# Mutating an antibody Fv against DsrE

The target is the sulfur reduction protein DsrE from Cyanophyceae. Its binding site is a largely hydrophobic helical surface, together with neighbouring strands and loops. All structures and outcomes here are computational predictions, and no effect on binding has been measured experimentally.

Target sequence: MTHYLILESRDPYDSADWGNIQEMVINLKRNGNNVTLFLLQNGVLPARKSTSFTKYFADLKKLEINILADFFSLQERGIQEISPSVEKSNIDQLIHMLFMPDTKTVWH

Starting Fv: VH: QVQLVQSGAEVKKPGASVKVSCKASGYTSTIALTHWVRQAPGQGLEWMGRIFAALDYAKYAPRLQDRVTMTRDTSTSTVYMELSSLRSEDTAVYYCARQDTSSEEYWGQGTTVTVSS VL: DVVMTQSPLSLPVTLGQPASISCKSSQSLDDKIRPGSFNWFQQRPGQSPRRLIYEISNLDSGVPDRFSGSGSGTDFTLKISRVEAEDVGVYYCMQILKFPFTFGQGTRLEIK

This is the structural model for those sequences.
């Protein structure tokens, strides 16, 4: 069993390939992997509370996909409230996960 | 095979700054974590901090936080450690150590920095 | 800061005999999220350090199997089953669980 860590740094409205990455996230989980979606930089923007992505993140959480958002990226963008399906994290936790054995990283 | 090559030895006066470079060759991945470790003459090892070059994100030992800066140049696969307001107790050999996601760890050859009046 | 205390600080050993180095941390290094945040390093005379063992007991590439690591909590041990001439140097333990990361003070291994 492999841990997949998907780093999402792009706003869905500013990334033509965003939907393809999300399909990959779901498919990796359905194939029996542990999956973490780590949002950073502009990738935190859809995690704002009451966006069109709130239901999407709830659906990912139902699939047991871990969804984390970098606290400093949220703070820099003035985001105070986030989807309840998304958990605040930080870059030090990201580094820890990146360098764990059996972890494969996809950087978007 | 990865090699880390550090810049040459430096002699500095108290109050000056020093900037040590650490260049990786034979491998250009941006997913790497570079630590800086120093060793005063006849002494043990001291962890100074680390930089994650992909995000230009550094974390420093609290004792050095006000004087140390770690930066990167992704075009040359080089990281830098700069230590300011040098004192005689900063005389040491400065090492970079790079981890990649394959669990491999590589060390530079060391850079001697001497701080004397 | 987590203090790492090694013993002995000086270790003269007869060639071919076993050697053992103890490292004790001032705080437990057991952790459910980041288990095994403890490494061993070797520094041969005139050389840069190199990592020998990561995550308490895993040998790095190219490290002979006469080296082994063990421990948990606050007590960790590096063993060399049969000391060879190339093993001369200083050995350091290091914790990487809590910032700042800290080394032990070193154990100098010498051949009698």
């Amino acid at each position: 069993m492999t841990h997949y860590l998907i780093l999402e740094s792009r706003d869905p409205y500013d990334s033509a390939d965003w939907g393809n990455i999300q399909e990959m996230v779901i498919n990796l989980k359905r194939n029996g992997n542990n999956v973490t979606l780590f949002l950073l930089q502009n990738g935190v923007l859809p995690a704002r509370k009451s966006t069109s992505f709130t239901k999407y993140f709830a659906d990912l959480k139902k699939l047991e996909i871990n969804i984390l958002a970098d606290f400093f990226s949220l703070q820099e963008r003035g985001i105070q409230e986030i989807s309840p399906s998304v958990e605040k994290s930080n870059i030090d936790q990201l580094i820890h996960m990146l360098f764990m054995p059996d972890t494969k990283t996809v950087w978007h | 095979q990865v090699q880390l090559v550090q810049s040459g030895a430096e002699v500095k006066k108290p109050g000056a700054s020093v900037k040590v470079s650490c260049k990786a060759s034979g491998y250009t991945s941006t997913i790497a974590l570079t630590h800086w470790v120093r060793q005063a003459p006849g002494q043990g090892l001291e962890w100074m901090g680390r930089i994650f070059a992909a995000l230009d994100y550094a974390k420093y030992a609290p004792r050095l936080q006000d004087r140390v800066t770690m930066t990167r140049d992704t075009s040359t696969s080089t990281v830098y450690m700069e230590l300011s307001s040098l004192r005689s107790e900063d005389t040491a050999v400065y090492y970079c150590a790079r981890q990649d996601t394959s669990s491999e760890e590589y060390w530079g050859q060391g850079t001697t920095v001497t701080v004397s009046s | 800061d987590v203090v790492m205390t090694q013993s002995p600080l000086s270790l003269p050993v007869t060639l071919g005999q076993p050697a053992s180095i103890s490292c004790k941390s001032s705080q437990s290094l057991d952790d459910k999220i980041r288990p095994g945040s403890f490494n061993w390093f070797q520094q041969r005379p005139g050389q840069s350090p190199r990592r020998l063992i990561y995550e308490i007991s895993n040998l790095d590439s190219g490290v002979p199997d006469r080296f082994s690591g063990s421990g948990s909590g606050t007590d960790f041990t590096l063993k060399i089953s049969r000391v060879e001439a190339e093993d001369v140097g200083v050995y350091y333990c290091m914790q990487i669980l809590k910032f700042p990361f800290t080394f032990g003070q070193g154990t100098r291994l010498e051949i009698k």

Binder residues carry H: for the heavy chain or L: for the light chain, and target residues have no prefix. Numbering is sequential along each chain and follows no antibody scheme.

At the start, H:Leu33 and H:Phe52 lie against Ile95 and Phe99, while H:Arg50, H:Tyr57 and H:Lys59 surround Asp92. The light chain reaches His96 and Pro101. Each variant is made from, and compared with, the best design so far, called the template.

## 1. H:Tyr57Arg/H:Thr101Leu

H:Tyr57 in CDR-H2 rests on Ile91, Asp92 and Ile95 and hydrogen-bonds to Asp92; H:Thr101 in CDR-H3 touches Phe99. The pair of mutations is expected to hurt and is dropped. The arginine forms a salt bridge with Asp92 and the leucine still meets Phe99, but the pose shifts, and H:Ile31 and H:Phe52 lose Trp107. That lost packing may outweigh the new charge pair.

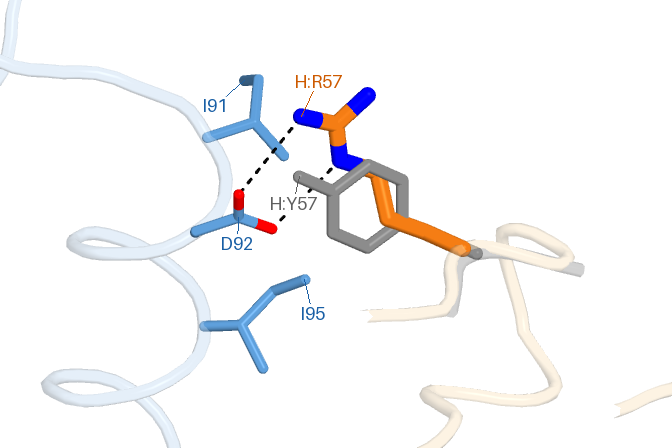
H:Tyr57Arg beside Ile91, Asp92 and Ile95, with the old side chain gray, the new one orange and target residues blue. The close-ups each come from a single predicted structure, whose polar contacts are dashed; only those that persist from model to model count as bonds in the text.

## 2. H:Leu33Tyr/H:Lys59Asn/L:Arg34Val

H:Leu33 in CDR-H1 contacts Ile95 and Phe99, H:Lys59 in CDR-H2 pairs with Asp92, and L:Arg34 in CDR-L1 leans on His96. This variant is a far poorer predicted binder. It cannot be placed reliably on the target, so no contacts show which mutation is responsible.

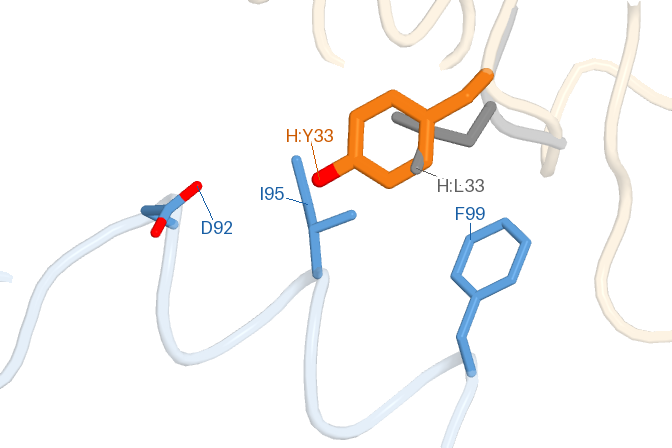
H:Leu33Tyr with Asp92, Ile95 and Phe99.

## 3. H:Leu33Pro/H:Tyr57Ile/L:Glu55Arg

H:Leu33 and H:Tyr57 both cover Ile95, while L:Glu55 in CDR-L2 touches Pro101. The modelled interface deteriorates sharply, and the template stays. No dependable pose emerges. Proline could distort CDR-H1, and isoleucine cannot make the tyrosine's hydrogen bond to Asp92, but both explanations are conjecture.

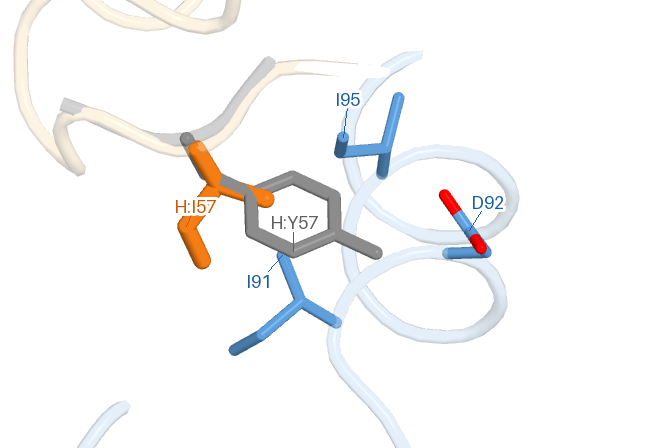
H:Tyr57Ile with Ile91, Asp92 and Ile95.

## 4. L:Arg34Phe

L:Arg34 lies against His96. Phenylalanine here is expected to help, and the variant becomes the template. The ring spreads across Gln93, His96, Met97 and Met100, a patch whose methionines probably suit an aromatic group better than a charged one. The pose also shifts: H:Arg50 trades its Asp92 salt bridge for a hydrogen bond to that residue's backbone, and H:Ser103 bonds to the backbone of Asp102.

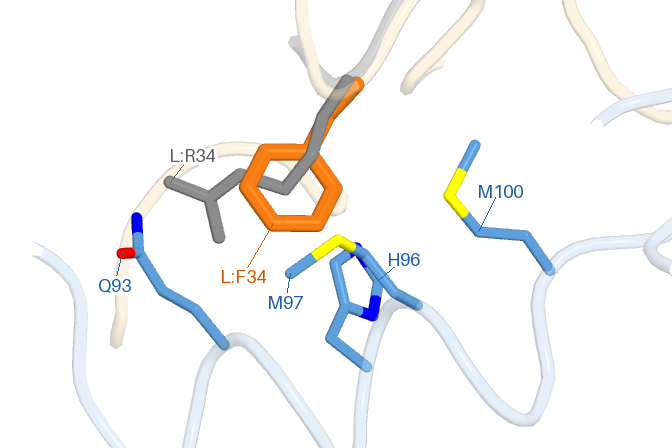
L:Arg34Phe with Gln93, His96, Met97 and Met100.

## 5. H:Ala32Tyr

H:Ala32 in CDR-H1 only grazes Phe99. Predicted binding is essentially unchanged, so the mutation is not kept. Tyrosine also just brushes Phe99, suggesting that its extra bulk finds little to engage. Elsewhere H:Phe52 gains Leu98, while light-chain contacts with Asn66 and His3 disappear.

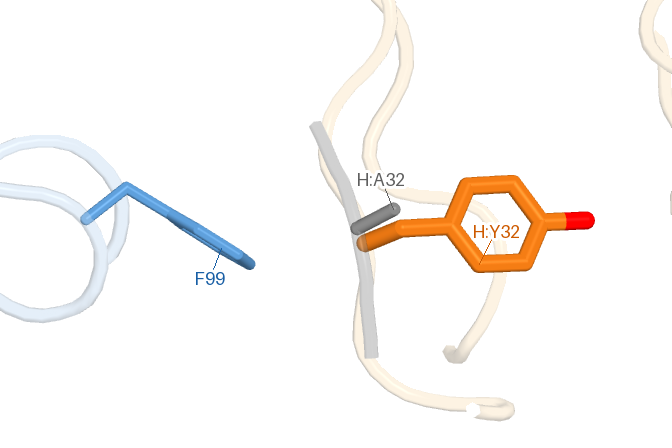
H:Ala32Tyr near Phe99.

## 6. H:Phe52Leu

In this template, H:Phe52 of CDR-H2 sits on Ile95 and Phe99. The modelled interface holds level, and the template is retained. Leucine reaches the same residues, so hydrophobic character may matter more here than aromaticity.

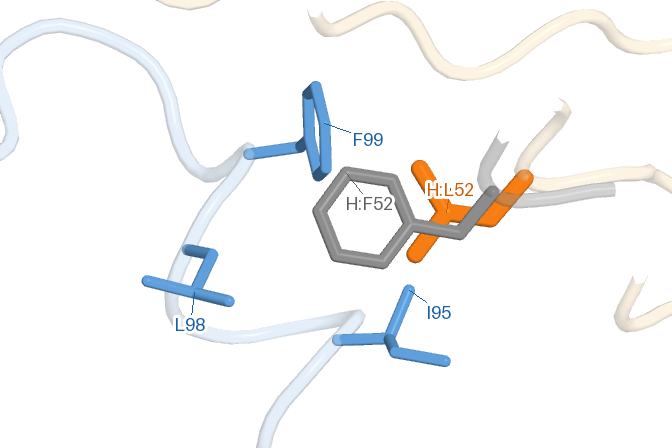
H:Phe52Leu with Ile95, Leu98 and Phe99.

## 7. H:Ala32Tyr/L:Asn58Arg

H:Ala32 skims Phe99, and L:Asn58 in CDR-L2 has no lasting target contact. The result is a better predicted binder, and both mutations are carried forward. L:Arg58 forms a salt bridge with Asp102, while H:Tyr32 remains peripheral. H:Arg50 also recovers its Asp92 salt bridge and Ile95 contact, though H:Ser103 loses its bond to Asp102. Since H:Ala32Tyr alone is neutral, the long, positive arginine probably supplies the gain, alone or in concert with the tyrosine.

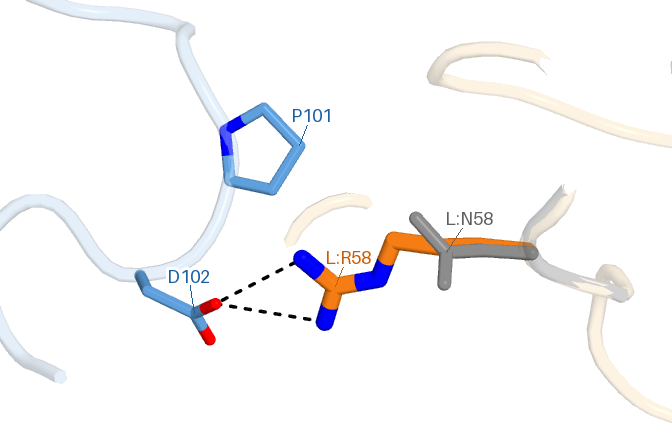
L:Asn58Arg with Pro101 and Asp102.

## 8. H:Leu33Tyr

H:Leu33 nestles against Ile95 and Phe99. Tyrosine is expected to hurt, so leucine stays. The contact partners are the same and do not explain the decline; a larger ring with a polar hydroxyl may simply fit this nonpolar spot less well.

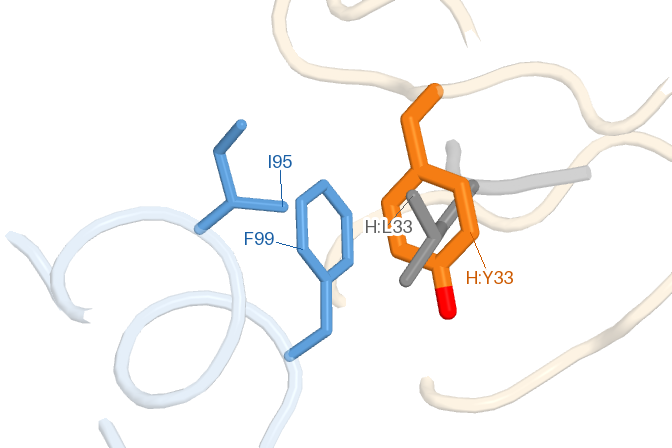
H:Leu33Tyr with Ile95 and Phe99.

## 9. H:Ser103Gly/L:Ile33Lys/L:Ser37Ala

All three original residues make glancing contacts: H:Ser103 in CDR-H3 with Pro101, and L:Ile33 and L:Ser37 in CDR-L1 with Met100 and His96, respectively. The modelled interface deteriorates, and the variant is set aside. The lysine only brushes Glu87, Gln93 and His96, the glycine grazes Phe99, and the alanine has no stable partner. L:Phe34 loses Met97 and contacts around Asp92 thin out, which may contribute, though no single mutation can be blamed.

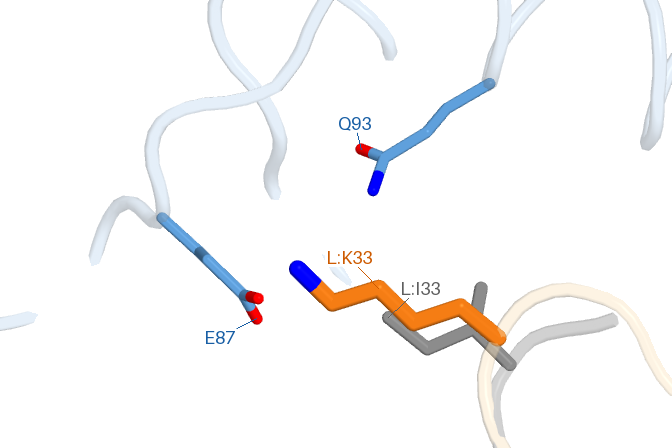
L:Ile33Lys with Glu87 and Gln93.

## 10. H:Leu33His/H:Ser103Phe/L:Phe99Asn

H:Leu33 meets Ile95 and the target's Phe99, H:Ser103 skirts Pro101, and L:Phe99 in CDR-L3 rests on Asp92. Together the mutations are expected to hurt badly and are discarded. The modelled pose is too uncertain to read contacts from. Every replacement of H:Leu33 so far accompanies a decline, making histidine a suspect, but it is not tested alone.

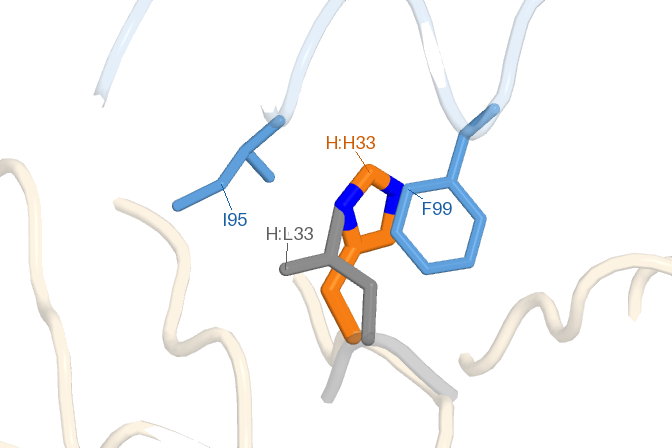
H:Leu33His with the target's Ile95 and Phe99.

## 11. H:Tyr57Leu

H:Tyr57 spans Ile91, Asp92 and Ile95, with a hydrogen bond to Asp92. This one change gives a much poorer predicted binder, and tyrosine stays. Leucine keeps only Ile95, L:Phe99 leaves Asp92, and H:Arg50 loses its bond to the Asp92 backbone. New L:Ile33 contacts with Asn66, Leu68 and Met97 do not compensate. Tyrosine likely suits this spot by offering both a broad ring for the isoleucines and a hydroxyl for the aspartate.

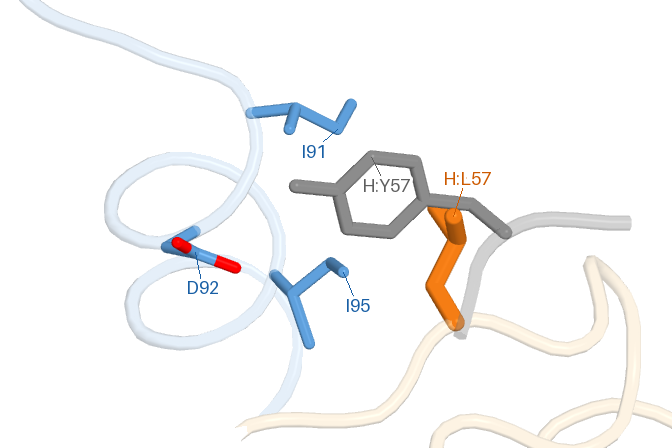
H:Tyr57Leu with Ile91, Asp92 and Ile95.

## 12. H:Thr30Asp/L:Ile33Lys/L:Asp60Ser

H:Thr30 in CDR-H1 and L:Asp60 in CDR-L2 make no persistent contact, and L:Ile33 lightly touches Met100. Little change in binding is expected, and the template stands. L:Lys33 now forms a salt bridge with Glu87, while the other two positions remain disengaged. The charge pair may be too exposed to add much, or the other mutations may offset it.

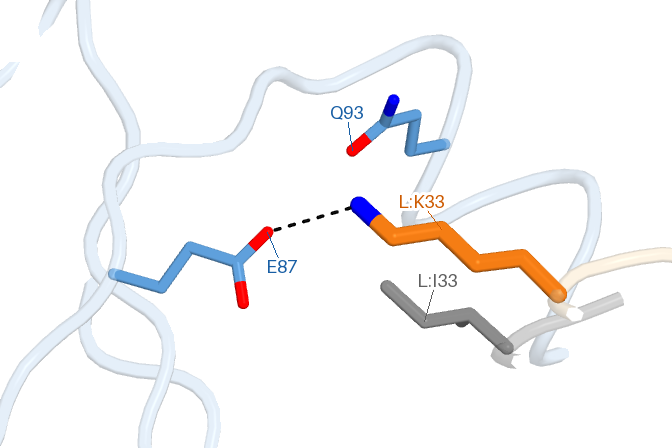
L:Ile33Lys beside Glu87 and Gln93.

## 13. H:Arg50Ile

H:Arg50 in CDR-H2 holds Asp92 through a salt bridge and a hydrogen bond to its backbone, and also touches Ile95. With isoleucine the modelled interface deteriorates, so arginine is kept. Of those contacts, only Ile95 survives. The pose shifts, adding some hydrophobic contacts but taking H:Phe52 and H:Thr101 off Phe99. The arginine's polar bonds probably help position the heavy chain on the helix.

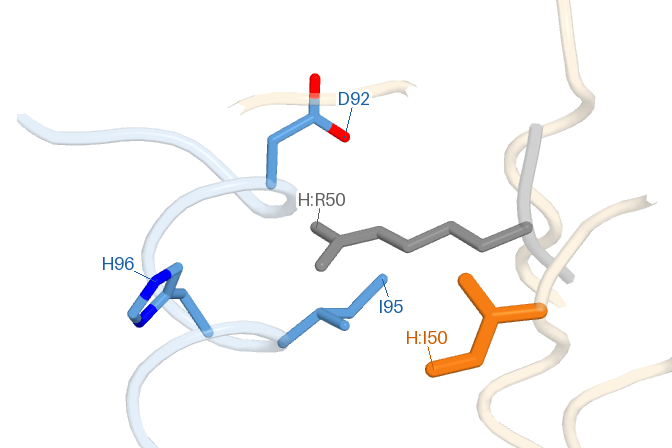
H:Arg50Ile with Asp92, Ile95 and His96.

## 14. H:Ser103Gly/H:Glu104Ala/L:Ile33Lys

H:Ser103 and L:Ile33 just reach Pro101 and Met100, respectively, and H:Glu104 in CDR-H3 has no regular partner. The modelled interface improves, and all three mutations enter the template. L:Lys33 lies along Gln93, L:Phe34 gains Asp92 while losing Met97, and L:Pro35 makes a backbone hydrogen bond to His96. H:Gly103 grazes Phe99 and Pro101, and H:Ala104 stays out of steady contact.

Variant 9 shares two of these mutations, so the difference appears to lie in removing H:Glu104, keeping L:Ser37, or both. Shedding a negative charge could be favourable at a site containing Asp92 and Asp102.

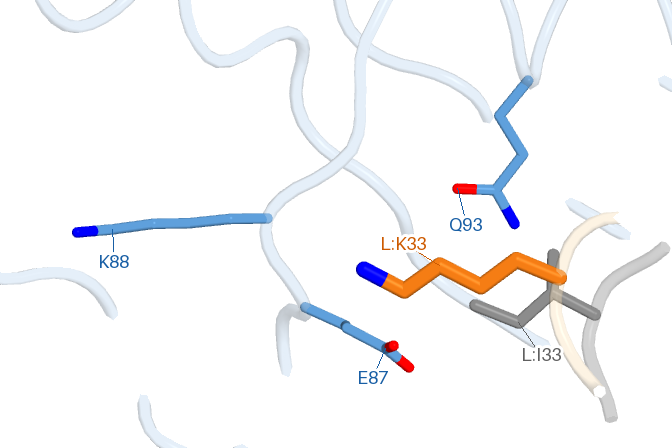
L:Ile33Lys with Glu87, Lys88 and Gln93.

## 15. H:Ile31Thr/H:Gly103His/L:Asp60Ser

H:Ile31 in CDR-H1 covers Phe99 and Trp107, H:Gly103 skims Phe99 and Pro101, and L:Asp60 lacks a target partner. The variant is a comparable predicted binder and is not adopted. Histidine lies against Phe99 and Pro101 and hydrogen-bonds to the backbones of Phe99 and Met100. Threonine makes only faint contact, however, and the new L:Lys33 and L:Pro35 contacts vanish. The gains and losses plausibly cancel.

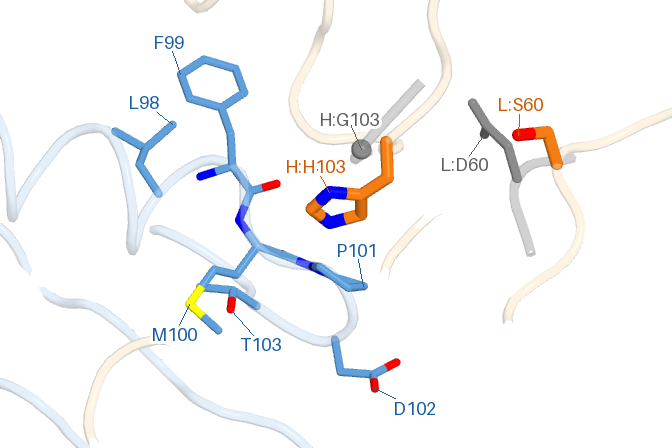
H:Gly103His/L:Asp60Ser with the target stretch from Leu98 to Thr103.

## 16. H:Ile31Tyr/L:Arg58Tyr

H:Ile31 rests on Phe99 and Trp107, and L:Arg58 pairs with Asp102. The two tyrosines are expected to hurt, and neither is kept. H:Tyr31 retains only Trp107, H:Leu55 loses that residue, and L:Tyr58 finds no steady contact. Loss of the salt bridge is a likely cost, consistent with variant 7, but it cannot be separated from the lost packing.

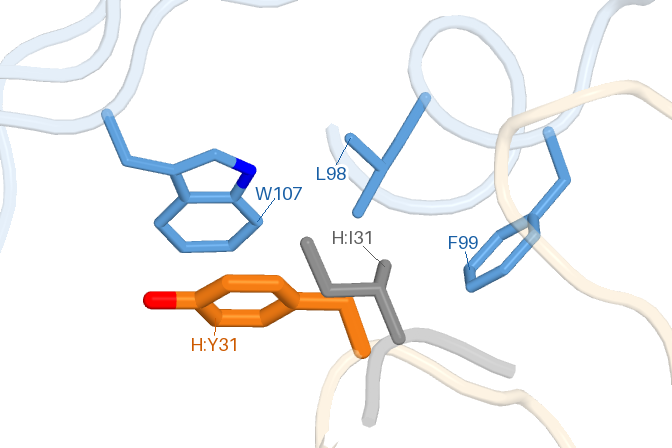
H:Ile31Tyr with Leu98, Phe99 and Trp107.

## 17. H:Arg50Glu/H:Tyr57Trp

H:Arg50 and H:Tyr57 both make polar bonds to Asp92 and touch Ile95. Replacing them yields a poorer predicted binder, leaving the template unchanged. Glutamate brings a negative charge close to Asp92, while tryptophan preserves the tyrosine's packing without its hydrogen bond. Repulsion and the missing polar bonds are both plausible causes.

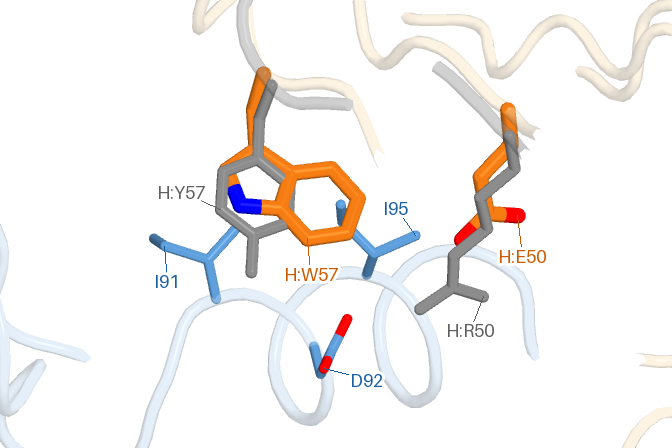
H:Arg50Glu/H:Tyr57Trp with Ile91, Asp92 and Ile95.

## 18. H:Ala104Leu/L:Ser37Ala

H:Ala104 has no consistent target contact, and L:Ser37 brushes His96. The modelled interface deteriorates, and the pair is dropped. Neither new residue engages the target, yet L:Lys33 loses Gln93 and L:Phe34 loses Asp92 and Gln93. L:Ser37Ala also accompanies the decline in variant 9, so the serine may support the shape of CDR-L1, although no variant isolates it.

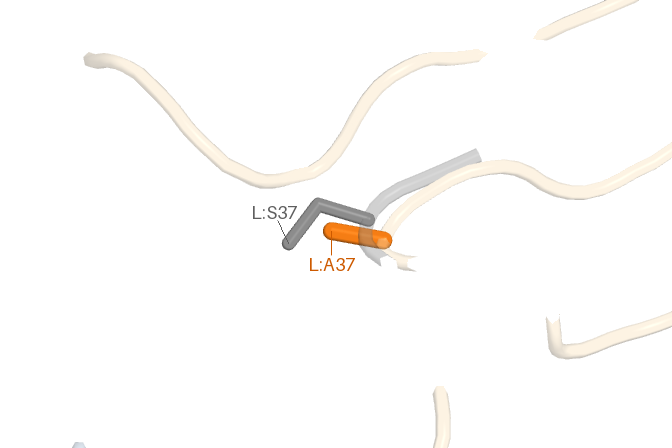
L:Ser37Ala, with no target residue near enough to be drawn.

## The resulting design

Variant 14 is the best overall. It carries H:Ala32Tyr/H:Ser103Gly/H:Glu104Ala/L:Ile33Lys/L:Arg34Phe/L:Asn58Arg and is a far better predicted binder than the starting Fv. Its interface is modelled with moderate confidence.

Final Fv: VH: QVQLVQSGAEVKKPGASVKVSCKASGYTSTIYLTHWVRQAPGQGLEWMGRIFAALDYAKYAPRLQDRVTMTRDTSTSTVYMELSSLRSEDTAVYYCARQDTSGAEYWGQGTTVTVSS VL: DVVMTQSPLSLPVTLGQPASISCKSSQSLDDKKFPGSFNWFQQRPGQSPRRLIYEISRLDSGVPDRFSGSGSGTDFTLKISRVEAEDVGVYYCMQILKFPFTFGQGTRLEIK

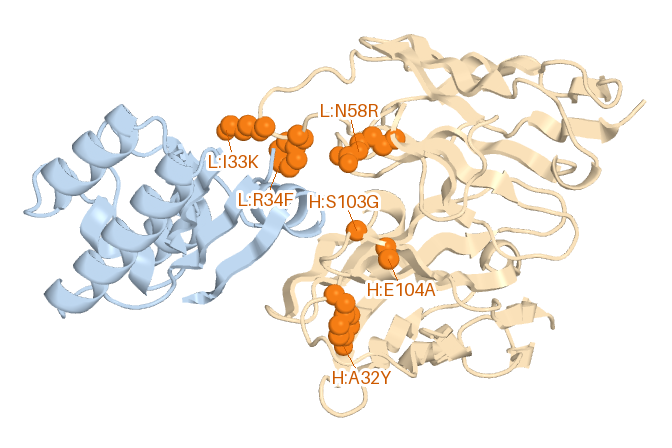
The whole final complex, with the target pale blue, the binder pale orange and side chains that differ from the start as orange spheres.

## What this target wants from a binder

The predictions favor a hydrophobic heavy-chain surface over Ile91, Ile95, Leu98, Phe99 and Trp107, supplied by H:Ile31, H:Leu33, H:Phe52 and H:Leu55, with H:Thr101 alongside. Leucine is preferred to tyrosine at H:33, whereas H:52 accepts either leucine or phenylalanine. Asp92 is best met by positive charge and hydrogen bonds, especially from H:Arg50 and H:Tyr57, with H:Lys59 adding a salt bridge.

On the light chain, the models favor phenylalanine at L:34 against Gln93 and His96, and arginine at L:58 within reach of Asp102. L:Lys33, H:Gly103 and H:Ala104 are supported only as a group.

The predictions argue against aliphatic replacements for H:Tyr57 or H:Arg50, negative charge beside Asp92, a bulky polar ring at H:33 and, more tentatively, loss of L:Ser37. A new salt bridge or hydrogen bond does not reliably improve predicted binding, so each should be weighed against the packing lost elsewhere.